Mutating an antibody Fv against a DUF4326 domain-containing protein

The target is a DUF4326 domain-containing protein: MPERIQRRRTKGWRMPEGAIYVGRPTKWGNPYALDIYRTDYPEYADQPGEWRRMATSDFHGLVTGRWDRFDDIPDYPRDAITELRGHDLVCWCPLDQPCHADVLLELANA

The starting Fv, numbered sequentially along each chain: VH: QVQLQQSGPGLVKPSGTLSLTCAVSGASISSLSVWSWVRQSPGRGLEWIGGILLRDLTFYSPSLKSRVTMSVDQPKNQFSLHLTSVTAADTAVYYCAREDQGFDYWGQGTLVTVSS VL: DIQLTQSPSSLSVSVGDRVTITCRASQAIYKNLAWYQQKPGKAPKLLLYAADKLQSGVPSRFSGSGSGTDFTLTISSLQPEDFATYYCQHDRPWSFFGGGTKVEIK

Every structure and outcome here is a prediction, with no binding measurement behind it.

The first mutant is heavy E99I, at a CDR-H3 glutamate that rests against target R66. It ranks about the same, so the starting Fv remains the current lead. Isoleucine only grazes R66, which suggests that little depends on this packing.

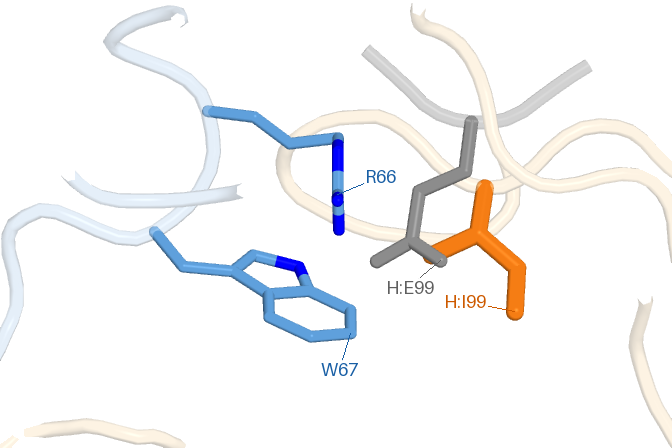
Heavy E99I near target R66 and W67, with the old side chain gray, the new one orange and target residues blue. Only one of the repeated predictions is pictured each time, with dashes for its possible hydrogen bonds; the text follows the consensus of the predictions, so the two can differ.

Light R92H replaces a CDR-L3 arginine that lies against target Y32, D58 and W67 and forms a salt bridge with D58. This mutant ranks worse. Histidine hydrogen-bonds to D58 but gives up the charge pair and aromatic packing, and new light-chain contacts with target R69 apparently cannot compensate.

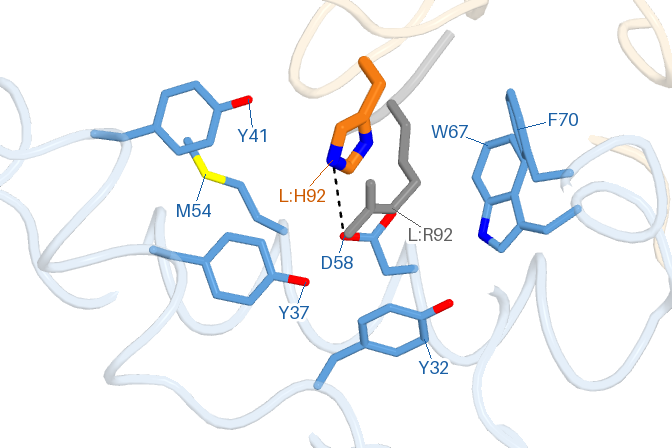
Light R92H among target Y32, D58, W67 and F70.

Next come light Y30W and W94F together, where the old rings touch target F70 and M54, respectively. The pair is superior by the score and becomes the current lead. Light W30 reaches target F70 and D71, while light F94 meets target Y44 and M54. The resized rings may fit better, but neither can be credited alone.

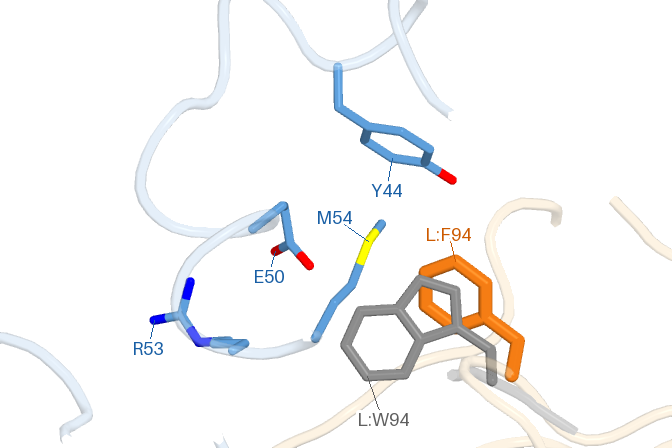
Light W94F beside target Y44 and M54.

Light R92I removes the arginine that now contacts target W67 and F70 while pairing with D58. It is a far poorer predicted binder, and no reliable docking arrangement emerges. A short, branched hydrocarbon cannot pair with aspartate, which is a plausible cause.

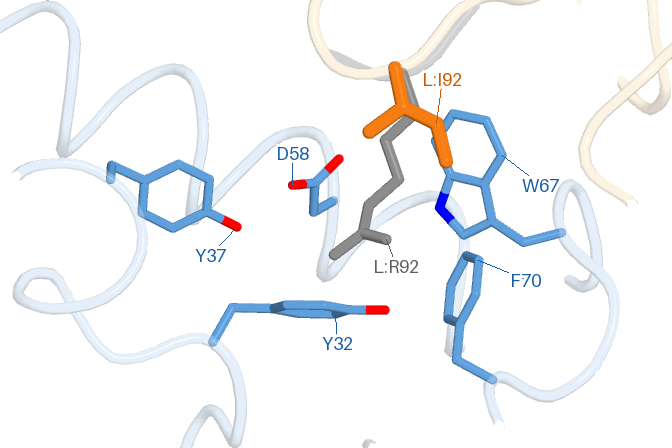
Light R92I, laid onto the earlier design's pose, near target D58, W67 and F70.

Heavy E99Q and Q101R change CDR-H3, where E99 now forms a salt bridge with target R66 and heavy Q101 hydrogen-bonds to the target G65 backbone. The ranking is essentially unchanged, and neither is kept. Both new residues lean on R66 and the G65 bond survives, so this salt bridge seems dispensable in this combination.

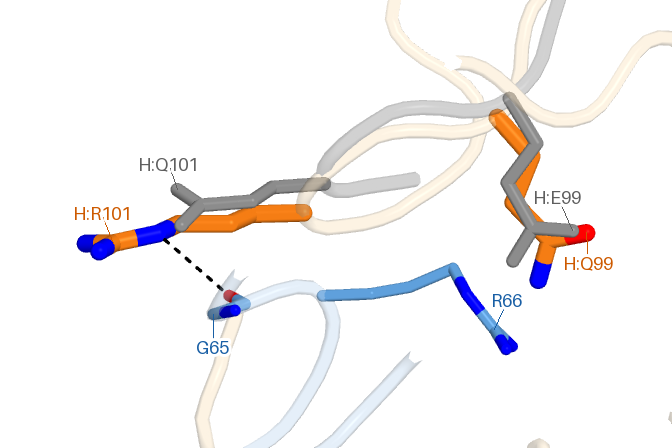
Heavy E99Q and Q101R with target G65 and R66.

Heavy S30G trims a CDR-H1 serine that only brushes target E106. It comes out level with the current lead and is set aside. Glycine makes no lasting contact, and there was probably little to lose.

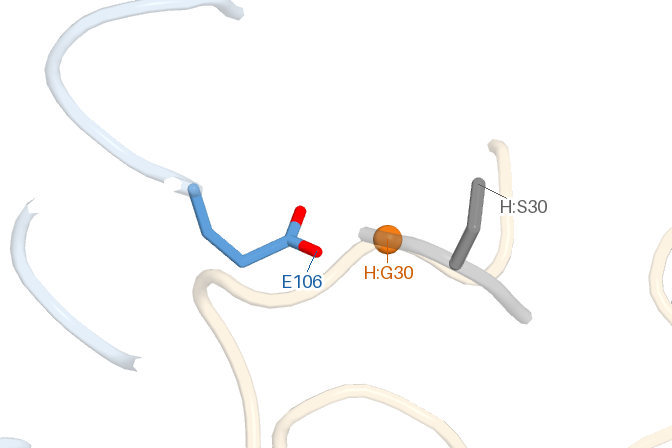
Heavy S30G near target E106.

Heavy L32D puts an acid where leucine sits against target T64, E106 and L107, its backbone bonded to target H60. The mutant ranks about the same and is not adopted. Aspartate merely skims H60, T64 and L107, and heavy R55 loses its salt bridge to E106. The contacts do not explain why this is tolerated.

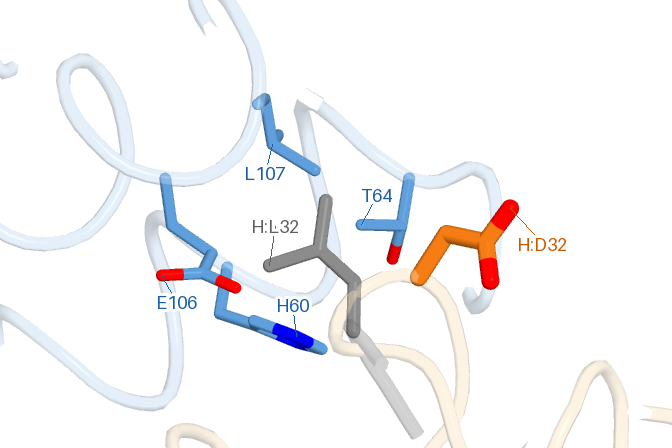
Heavy L32D with target H60, T64, E106 and L107.

Light K53H and R92W replace residues that form salt bridges with target D68 and D58, respectively. The result is far inferior by the score. Histidine hardly reaches target R69, and tryptophan lies against target M54, S57 and D58, away from W67 and F70. Lost charge pairing likely matters, though the mutations' shares cannot be separated.

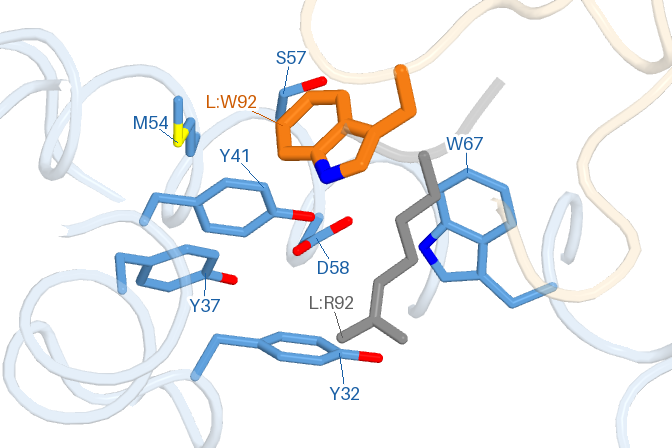
Light R92W among target M54, S57, D58 and W67.

Heavy S31R and L32I alter a serine at the fringe of target E106 and the leucine against target T64, E106 and L107. This combination ranks worse. Arginine only grazes target A110, while isoleucine keeps most of the leucine's contacts but not E106. The loop may accommodate the added bulk or the branching poorly.

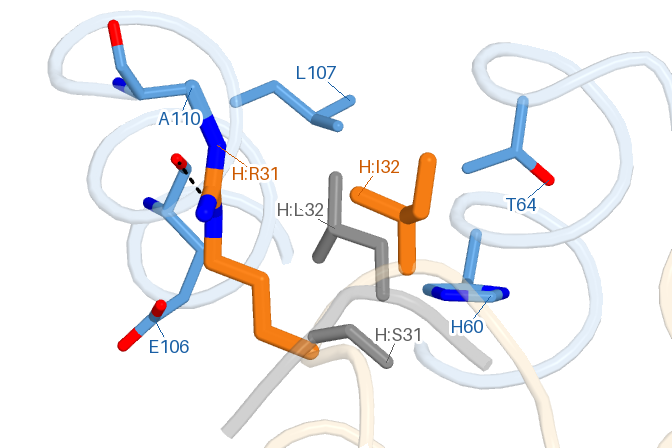
Heavy S31R and L32I near target H60, T64, E106, L107 and A110.

Light R92L again replaces the arginine that contacts target D58, W67 and F70. It ranks far worse, and the Fv cannot be placed with confidence. Since leucine behaves like isoleucine, the trouble is probably the aliphatic chemistry rather than where the side chain branches.

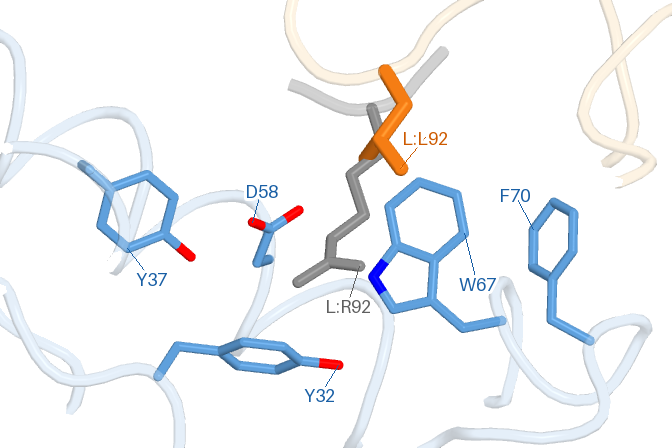
Light R92L with target D58, W67 and F70.

Heavy S30K puts a positive charge in place of the serine that skirts target E106. The mutant is a poorer predicted binder. Lysine finds no stable partner, so a nearby acid does not guarantee a salt bridge. Light R92 also leaves target F70, but the cause of the drop is unclear.

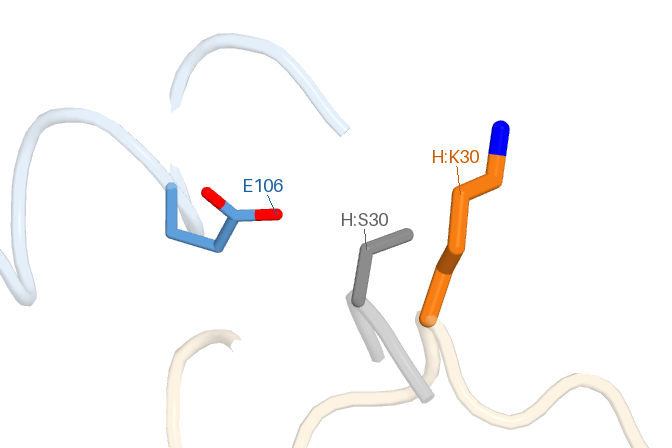
Heavy S30K near target E106.

Light P93Q changes a CDR-L3 proline nestled against target Y41 and M54. It ranks better and joins the current lead. Glutamine still touches M54 and adds hydrogen bonds to its backbone and to target D58. The amide probably helps by donating bonds that proline cannot.

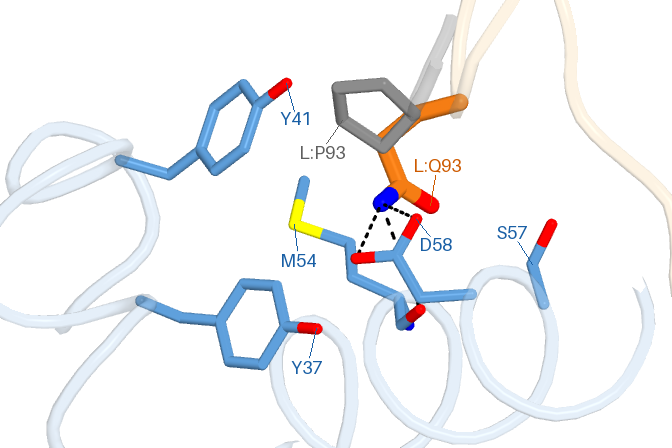
Light P93Q beside target Y41, M54 and D58.

Heavy L53T comes with light D91L. The old leucine covers target S57 and H60, and the aspartate pairs with target R66. Together they are inferior by the score. Threonine keeps H60 and hydrogen-bonds to target E106, while light L91 scarcely meets target W67. Losing the S57 packing, the salt bridge or both could be responsible.

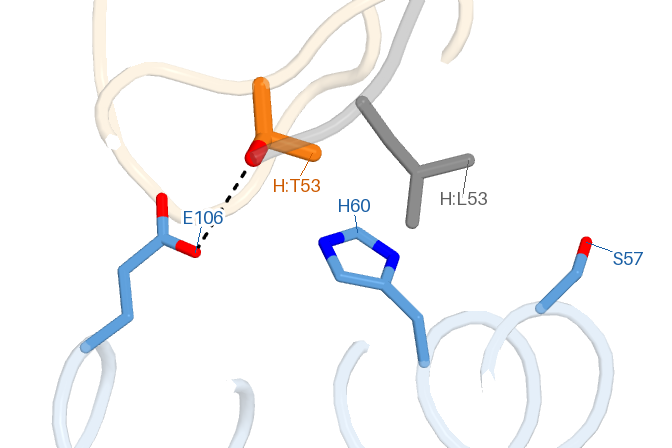
Heavy L53T with target S57, H60 and E106.

Heavy L53S changes only that CDR-H2 leucine over target S57 and H60. It ranks worse. Serine hydrogen-bonds to H60 but no longer packs there, suggesting that nonpolar coverage is worth more here than a small polar contact.

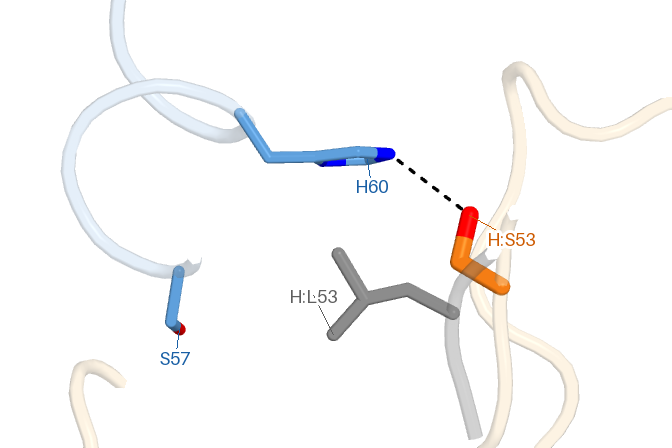
Heavy L53S beside target S57 and H60.

Light R92F replaces an arginine that now bridges target D40 and D58 and lies against W67 and F70. A poorer predicted binder results. Phenylalanine retains the aromatic contacts without the salt bridges, pointing to charge as an important part of the arginine's role.

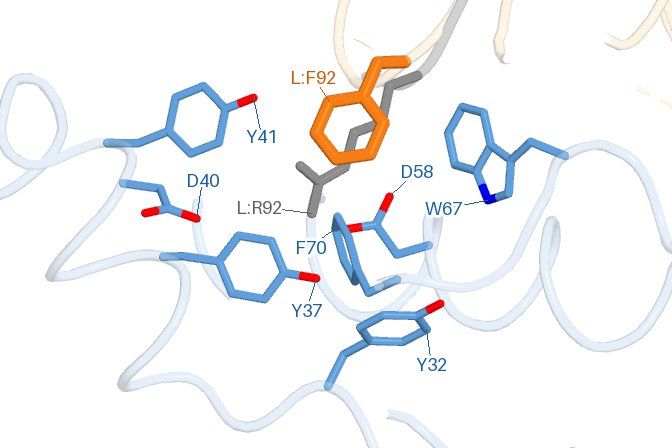
Light R92F among target D40, D58, W67 and F70.

Heavy S31G removes a serine side chain that has no persistent target contact in the current lead. This is a better predicted binder and is carried forward. The glycine backbone hydrogen-bonds to target H60 and E106, and heavy L54 gains contact with H60. Glycine's small size and flexibility may let the loop settle closer.

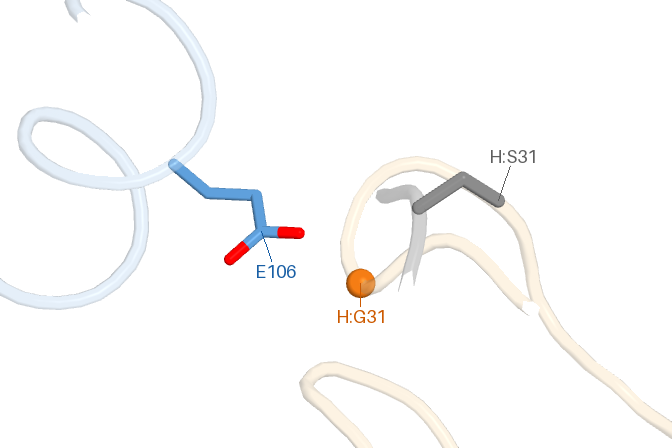
Heavy S31G near target E106, with the old binder laid onto the new pose.

Light R92K swaps one base for another. The arginine pairs with target D40 and D58, touches W67, makes a backbone hydrogen bond with R66 and sits near the like-charged R69. Lysine is inferior by the score. It keeps the D58 bridge and contacts W67 and F70, but loses D40 and R66. Arginine's longer reach and broad guanidinium group seem to matter beyond charge alone.

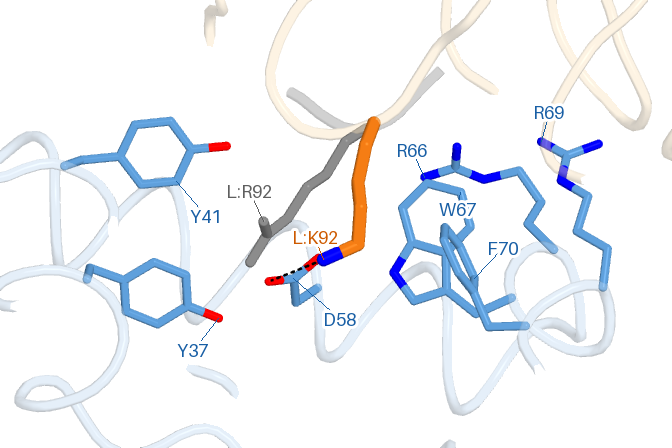
Light R92K with target D58, R66, W67, R69 and F70.

The best design overall carries heavy S31G and light Y30W, P93Q and W94F. It ranks far better than the start and has a confidently predicted interface.

Its sequence is: VH: QVQLQQSGPGLVKPSGTLSLTCAVSGASISGLSVWSWVRQSPGRGLEWIGGILLRDLTFYSPSLKSRVTMSVDQPKNQFSLHLTSVTAADTAVYYCAREDQGFDYWGQGTLVTVSS VL: DIQLTQSPSSLSVSVGDRVTITCRASQAIWKNLAWYQQKPGKAPKLLLYAADKLQSGVPSRFSGSGSGTDFTLTISSLQPEDFATYYCQHDRQFSFFGGGTKVEIK

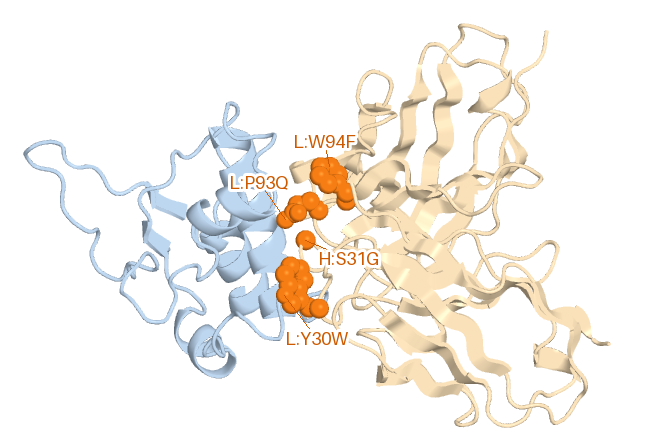
The final complex, with the target pale blue, the binder pale orange and side chains that differ from the start as orange spheres.

Against this target, the predictions most clearly favor arginine at light 92, pairing with target D40 and D58 beside W67. They also favor a hydrogen-bonding glutamine at light 93, facing target Y41, M54 and D58. Tryptophan at light 30 and phenylalanine at light 94 are favored as a pair, with the former ending up against target W67 and R69 and the latter against Y41 and M54.

On the heavy chain, they favor glycine at 31, whose backbone reaches target H60 and E106, and leucine at 53 over target S57 and H60. Heavy L54, L57 and F59 supply further modelled packing, while heavy R55 pairs with target E106 and light D91 with target R66, though none of these is tested alone. Heavy 32, 99 and 101 tolerate some change without gain. The predictions argue against small polar residues at heavy 53, lysine at heavy 30 and every replacement tried at light 92, especially an aliphatic one.